Side-chain swaps in an antibody Fv against Listeria ribosomal protein uS11

The surface covered by this antibody is a patch of short helical stretches and connecting loops, where exposed phenylalanine, leucine, proline and methionine lie among charged side chains. It belongs to small ribosomal subunit protein uS11 of Listeria monocytogenes serovar 1/2a.

Target sequence: MARKTNTRKRRVKKNIESGIAHIRSTFNNTIVMITDTHGNALAWSSAGSLGFKGSRKSTPFAAQMAAESAAKSAQEHGLKTLEVTVKGPGSGREAAIRALQAAGLEVTAIKDVTPVPHNGCRPPKRRRV

Starting Fv: VH: QVQLQESGPGLVKPSETLSLTCTVSGFSISSGEWHWVRQAPGKGLEWLGVILHNGYTKYNTPFTSRLTISVDTSKNQFSLKLSSVTAADTAVYYCAREGEDPFSHWGQGTLVTVSS VL: EIVLTQSPDFQSVTPKEKVTITCRASQSVGSYLHWYQQKPDQSPKLLIKHASELMSGIPSRFSGSGSGTDFTLTINSLEAEDAATYYCQQSYLYPYTFGQGTKLEIK

Predicted structure:
């Protein structure tokens, strides 16, 4: 048999219906990674990977497009429901979550995992002097 | 100097495809986000969609089945195709660049009339 | 989608007077609201970006204010050359949207 395997173009369809979206929203980028419930990557996108540059990577518009791109790719594996984990202070996190829902994915929970100081103290608000 | 210039036929028959090209000078296509906006005679501005240099596109909802935006980085151009046109698609079509600033650079606009 | 509603639709104004145009968004757009001027047979011209930042080369009689849902464009002493249609536009979320426009004429 002289038939060559074509490994470059084949998409592996994993048939995974539930997963976790990991949204990292920074002042410089929005990154959306979608994993199965065991943490194995299914799809990812970021504002940078779509072609946004500079401060454009941190806009809500770019976050929306990154989330939509990741959702579409994950849906090719049969994804239907997501738990969402959000990390960071950037302005795109709500836009990203809404874009996942608008793509037809059911968001079952949202968790903010932004780190807090280890002492259990919140940084004090800036005071007038 | 940045210039954007629309080109294409000014008259298109109903049910056919409207096709326009925007030629960009003064910026590389990779340096911005490239939009199409139209304006029907006497009406307001309507955003059609955007393309990024990687070929990623986003279209306004009413146009998702009829609109194709494409980019040719070697020619520093991006293009619009709108299929199955009707008289409602008669408009001035603008290309525009978004970068750190919103739409600060526009083409001069080209009128496309859909008529028999 | 975010609807932008401008007020008024049309205004006839005496030269040298102050003109105020409003734009109200159906949901918050933060400061991602921009103002354009369009004269007959011309492309839109960006006047103000991010609610209040005047573009280079635009006369200082133009100013913008607001954030969230309520925005204002002000022309402090109207000149004859300011007769045009003015549009607000949001770049906060897909799809980008424009207000319906405000046409200013000189009395």
């Amino acid at each position: 048999m002289a038939r060559k395997t074509n490994t470059r173009k084949r998409r592996v369809k994993k048939n995974i219906e539930s997963g976790i979206a990991h949204i990292r929203s920074t002042f410089n980028n929005t990154i959306v990674m979608i994993t199965d419930t065991h943490g194995n990557a299914l799809a990812w996108s970021s504002a940078g990977s779509l072609g946004f540059k500079g401060s454009r990577k941190s806009t809500p518009f770019a976050a929306q497009m990154a989330a939509e791109s990741a959702a579409k790719s994950a849906q090719e594996h049969g994804l239907k429901t997501l738990e969402v984990t959000v990390k960071g202070p950037g302005s795109g996190r709500e836009a990203a979550i809404r874009a996942l829902q608008a793509a037809g994915l059911e968001v079952t929970a949202i968790k903010d995992v932004t780190p807090v100081p280890h002492n259990g103290c919140r940084p004090p608000k800036r005071r007038r002097v | 100097q940045v210039q954007l210039q629309e080109s294409g036929p000014g008259l298109v028959k109903p049910s056919e495809t409207l096709s326009l090209t925007c030629t960009v000078s003064g910026f590389s296509i990779s340096s911005g986000e490239w939009h199409w906006v139209r304006q029907a005679p006497g009406k307001g501005l309507e955003w059609l969609g955007v393309i990024l240099h990687n070929g990623y596109t986003k279209y306004n909802t009413p146009f998702t089945s009829r609109l194709t935006i494409s980019v040719d980085t070697s020619k520093n151009q991006f293009s619009l195709k709108l299929s199955s046109v009707t008289a409602a698609d008669t408009a001035v079509y603008y290309c525009a660049r978004e970068g750190e600033d919103p739409f600060s650079h526009w083409g001069q606009g080209t009128l496309v009339t859909v008529s028999s | 989608e975010i609807v932008l509603t401008q007020s008024p639709d049309f205004q006839s104004v005496t030269p040298k007077e102050k003109v105020t145009i409003t734009c109200r968004a159906s949901q918050s757009v933060g400061s991602y609201l921009h103002w354009y001027q369009q004269k007959p047979d011309q492309s839109p011209k960006l006047l103000i970006k991010h609610a209040s930042e005047l573009m280079s080369g635009i006369p200082s009689r133009f100013s913008g204010s607001g954030s969230g849902t309520d925005f204002t464009l002000t022309i402090n002493s109207l000149e004859a050359e300011d007769a045009a249609t003015y549009y607000c536009q949001q770049s906060y979320l897909y799809p980008y949207t424009f207000g319906q426009g405000t046409k200013l004429e000189i009395k």

All structures and binding outcomes here come from computation, and none is measured. Numbering runs sequentially along each chain, not by an antibody scheme. Antibody residues are marked heavy or light, and unmarked residues belong to the target.

At the start, CDR-H2 lies along the target from Ser49 to Phe52, heavy Glu33 and heavy Glu98 pair with Arg56, and CDR-L3 covers Pro60, Phe61 and Gln64. Each candidate is made from the current lead and compared with it, beginning with the starting Fv.

The first candidate is light Y92M, in CDR-L3. The tyrosine rests against Pro60, and its backbone hydrogen-bonds to the backbone of Phe61. Predicted binding is reduced, and the starting Fv remains the current lead. Methionine still meets Pro60 and reaches Glu94 and Ala95, but the backbone bond is gone, as is one from heavy Asn54 to Ser49. The wider reach of a flexible side chain apparently does not repay the loss of these anchors.

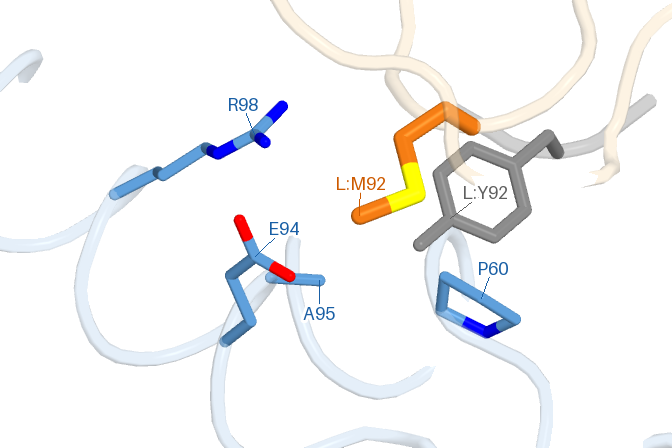
Light Y92M is shown with the old side chain in gray, the new one in orange, and target Pro60, Glu94, Ala95 and Arg98 in blue. Throughout, dashed lines are the polar contacts of just the one model drawn; the discussion ignores those that don't recur across predictions.

Heavy Y56N replaces a CDR-H2 tyrosine that lies against Leu50 and Met65. The modelled interface improves, and this candidate becomes the current lead. Asparagine gives up Met65 but stays against Leu50 and hydrogen-bonds to its backbone. Nearby, heavy Glu100 takes over the salt bridge from heavy Glu98 to Arg56. The likely benefit is that a short amide can satisfy an exposed backbone group that the ring did not engage.

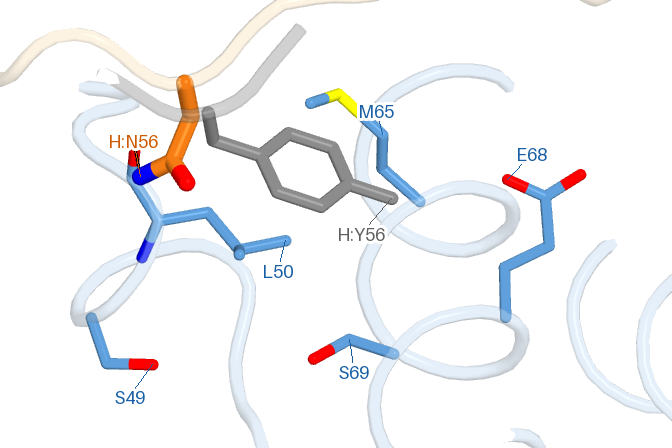
Heavy Y56N is shown with target Ser49, Leu50, Met65 and Glu68.

Heavy L52Y changes a leucine in the same loop that fits against Leu50, Gly51 and Phe52. The swap is predicted to destabilize the complex severely and is dropped. The antibody can no longer be placed reliably, so there are no new contacts to read. Plausibly, the space against this stretch of target is too tight for a longer, rigid ring with a polar tip.

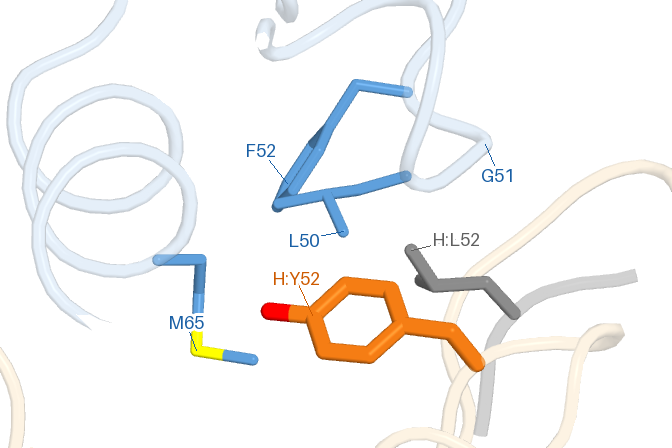
Heavy L52Y appears beside target Leu50, Gly51, Phe52 and Met65.

In CDR-H1, heavy E33M replaces a glutamate that touches Phe52 and forms a salt bridge with Arg56. It is strongly disfavored by the calculation, and the current lead stands. No dependable binding geometry emerges. Methionine has a similar length but no charge, which suggests that pairing with the arginine matters.

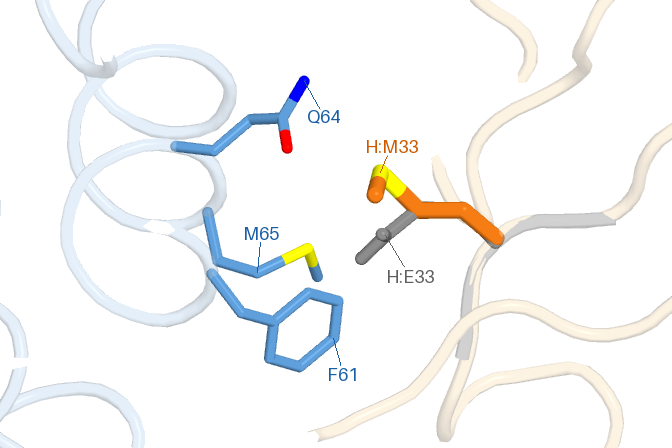
Heavy E33M is shown near target Phe61, Gln64 and Met65, with the previous antibody superposed on the new pose.

Heavy N56I exchanges the asparagine that contacts Leu50 and bonds to its backbone. Predicted binding is probably reduced, so asparagine stays. Isoleucine still touches Leu50, but its side chain cannot form a hydrogen bond, and heavy His53 loses its contacts with Gly51 and Lys53. Although this result is uncertain, both tyrosine and isoleucine point to the backbone bond as the advantage of asparagine.

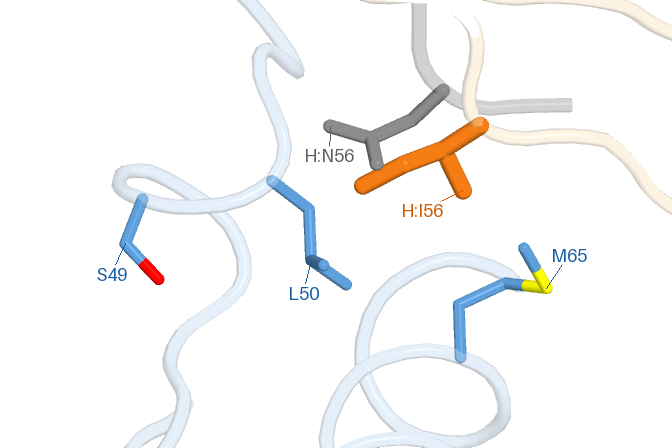
Heavy N56I is drawn with target Ser49, Leu50 and Met65.

The next candidate, heavy H53N, alters the CDR-H2 histidine that leans on Gly51 and Lys53 in a target loop. The modelled interface deteriorates sharply, and the swap is set aside. The resulting pose is too uncertain to interpret. The flat imidazole ring may give the loop a surface that a smaller amide cannot supply.

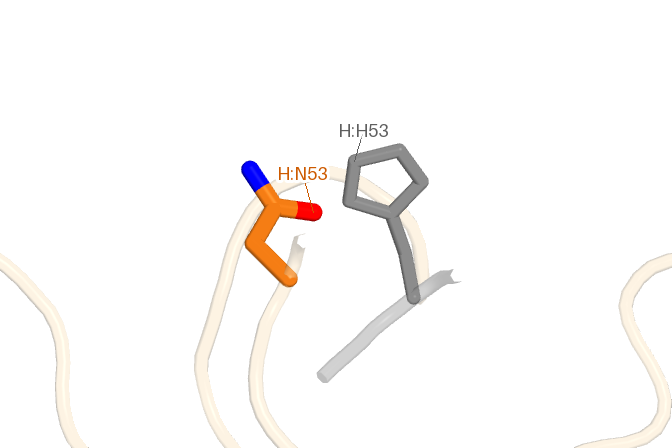
Heavy H53N is shown with the previous antibody superposed on the new pose and no target residue near enough to draw.

Light L93Y replaces a CDR-L3 leucine in contact with Pro60, Gln64 and Ala95. The swap is predicted to boost binding, making heavy Y56N + light L93Y the current lead. Tyrosine leaves Pro60, keeps Gln64 and Ala95, lies against Arg98 and hydrogen-bonds to the backbone of Ala99. Its length probably lets it follow this target helix, using both its ring and its hydroxyl.

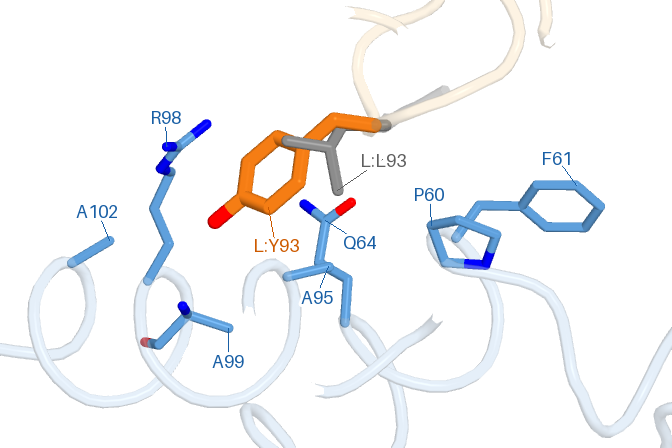
Light L93Y is shown among target residues including Pro60, Gln64, Ala95, Arg98 and Ala99.

Heavy E33D shortens the glutamate that meets Phe52 and pairs with Arg56, while preserving its charge. Predicted binding is greatly reduced, and glutamate is retained. As with methionine, the calculation finds no trustworthy placement. Together, the two swaps suggest that this position needs both a negative charge and enough reach to bring it to Arg56.

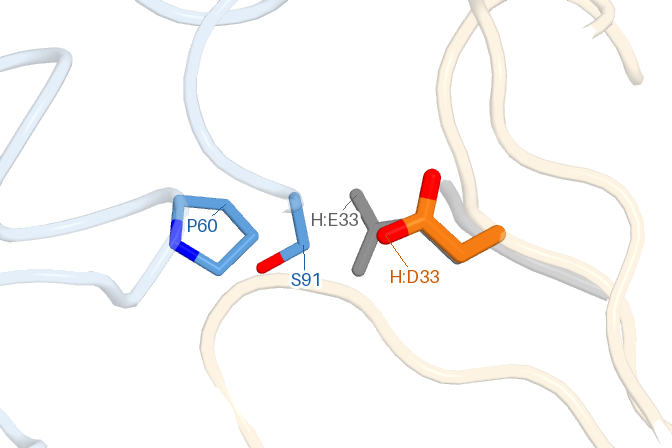
Heavy E33D appears near target Pro60 and Ser91, with the previous antibody overlaid on the new pose.

Light Y94W enlarges a CDR-L3 residue that touches Phe61, Gln64 and Met65 and bonds to Gln64 through its own backbone. The calculation strongly disfavors it, leaving the current lead in place. Tryptophan keeps Phe61, Gln64 and the backbone bond but loses Met65. Heavy Val50 and heavy Lys58 gain contacts with Phe61 and Met65, respectively, while heavy Leu52 parts from Leu50 and heavy His53 from Gly51. The bulky indole may be disturbing how CDR-H2 sits on the target.

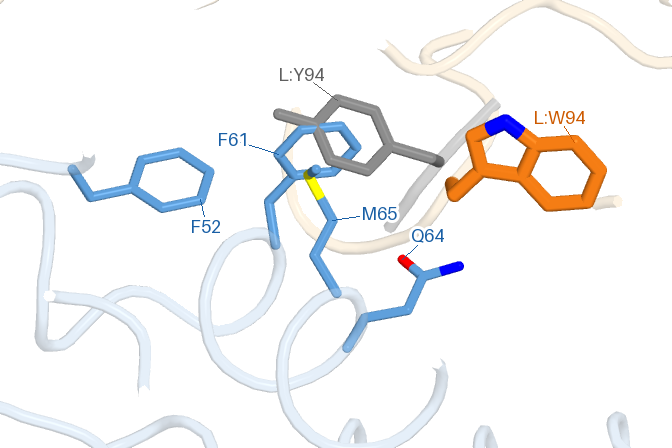
Light Y94W is drawn with target Phe52, Phe61, Gln64 and Met65.

Light Y94S takes the same tyrosine, set against Phe61, Gln64 and Met65, down to a small polar residue. This is predicted to stabilize the complex and joins the current lead. Serine retains the Phe61 contact and the backbone bond to Gln64. Heavy Val50 and heavy Lys58 again reach Phe61 and Met65, but they also do so with tryptophan, so those contacts alone cannot explain the gain. Relief of crowding against the target helix would fit both results.

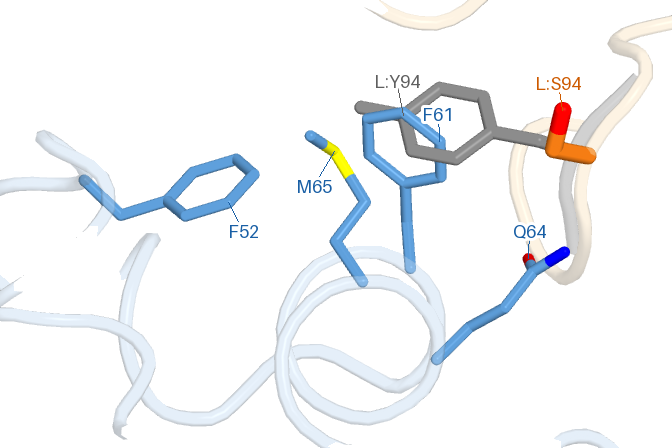
Light Y94S is drawn with target Phe52, Phe61, Gln64 and Met65.

In CDR-L1, light Q27A removes an amide that hydrogen-bonds to Arg98. Predicted binding is essentially unchanged, and the current lead keeps its glutamine. Alanine only grazes Arg98, and CDR-H2 sheds some contact with Ser49 and Leu50. The glutamine's bond seems to contribute little, as is common for polar contacts that water can replace.

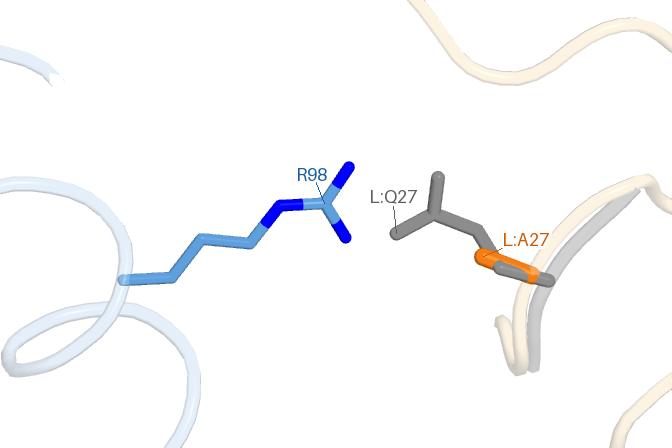
Light Q27A is shown beside target Arg98.

Light S94G removes the side chain from the serine that touches Phe61 and bonds through its backbone to Gln64. The candidate is favored by the calculation and becomes the current lead. Glycine keeps only the backbone bond, and no new contact accounts for the gain. Across tryptophan, tyrosine, serine and glycine, predicted binding improves as the residue shrinks, suggesting that room or backbone freedom matters more here than side-chain packing.

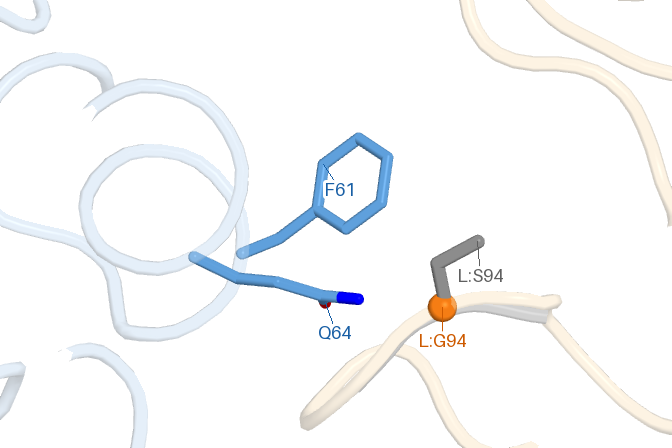
Light S94G appears with target Phe61 and Gln64.

Heavy G99W puts a large ring on a CDR-H3 glycine that only brushes Arg56. The modelled interface is about as good as before, and the swap is not carried forward. Tryptophan lies against Lys53, and its backbone hydrogen-bonds to Arg56. These added contacts may be offset by the cost of fitting a bulky residue into the loop.

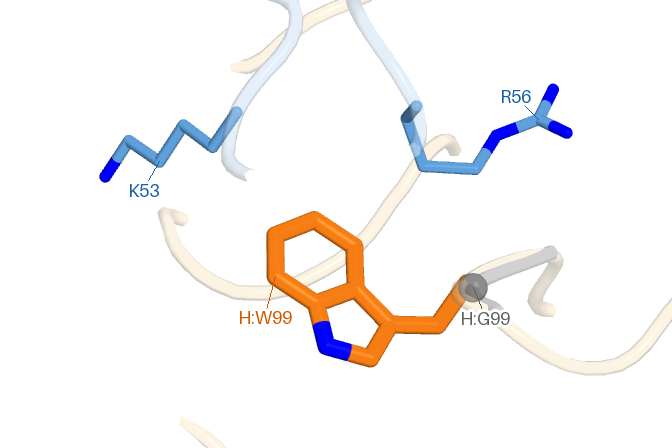
Heavy G99W is shown with target Lys53 and Arg56.

Light S28Y changes a CDR-L1 serine that has no lasting contact with the target. Predicted binding stays about level, so serine remains. Tyrosine finds no consistent partner either, probably because the position lies outside the contact surface.

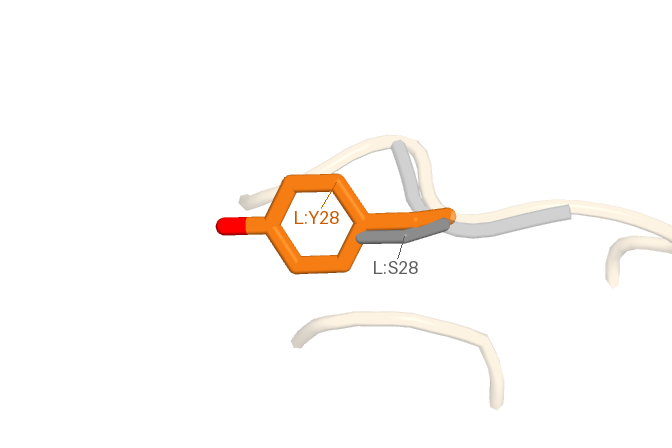
Light S28Y is shown with no target residue close enough to draw.

The best design overall is heavy Y56N + light L93Y + light Y94G, with the glycine reached by way of serine. Its predicted binding is much improved over the start, and its interface is modelled with confidence.

Final Fv: VH: QVQLQESGPGLVKPSETLSLTCTVSGFSISSGEWHWVRQAPGKGLEWLGVILHNGNTKYNTPFTSRLTISVDTSKNQFSLKLSSVTAADTAVYYCAREGEDPFSHWGQGTLVTVSS VL: EIVLTQSPDFQSVTPKEKVTITCRASQSVGSYLHWYQQKPDQSPKLLIKHASELMSGIPSRFSGSGSGTDFTLTINSLEAEDAATYYCQQSYYGPYTFGQGTKLEIK

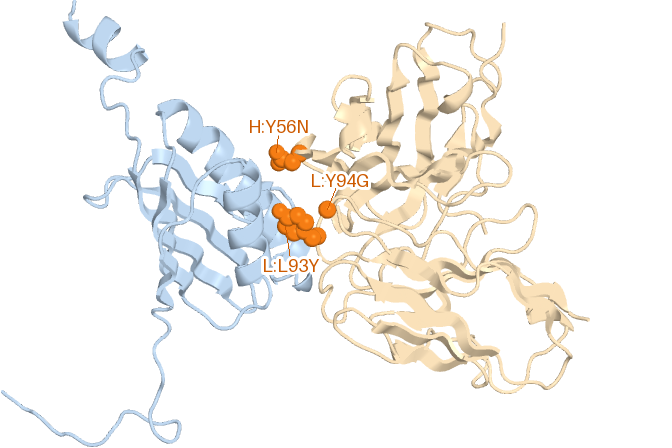
The whole final complex is shown with the target in pale blue, the antibody in pale orange, and the side chains that differ from the start as orange spheres.

On the heavy chain, the predictions favor a close fit to the target from Ser49 to Lys53: leucine at heavy 52, histidine at heavy 53, and at heavy 56 a short amide that bonds to the backbone of Leu50. They also favor glutamate at heavy 33, apparently for both its charge and its reach toward Arg56. Heavy Glu98 and heavy Lys58 form modelled salt bridges with Arg56 and Glu68, though no swap tests them.

On the light chain, the predictions favor tyrosine at light 92 against Pro60, tyrosine at light 93 reaching Arg98 and Ala99, and a minimal residue at light 94, whose backbone bonds to Gln64. They argue most strongly against shortening or neutralizing heavy Glu33, putting tyrosine at heavy 52 or asparagine at heavy 53, and adding bulk at light 94. The amide at light 27 appears dispensable, and the aromatic rings tried at light 28 and heavy 99 bring no predicted gain.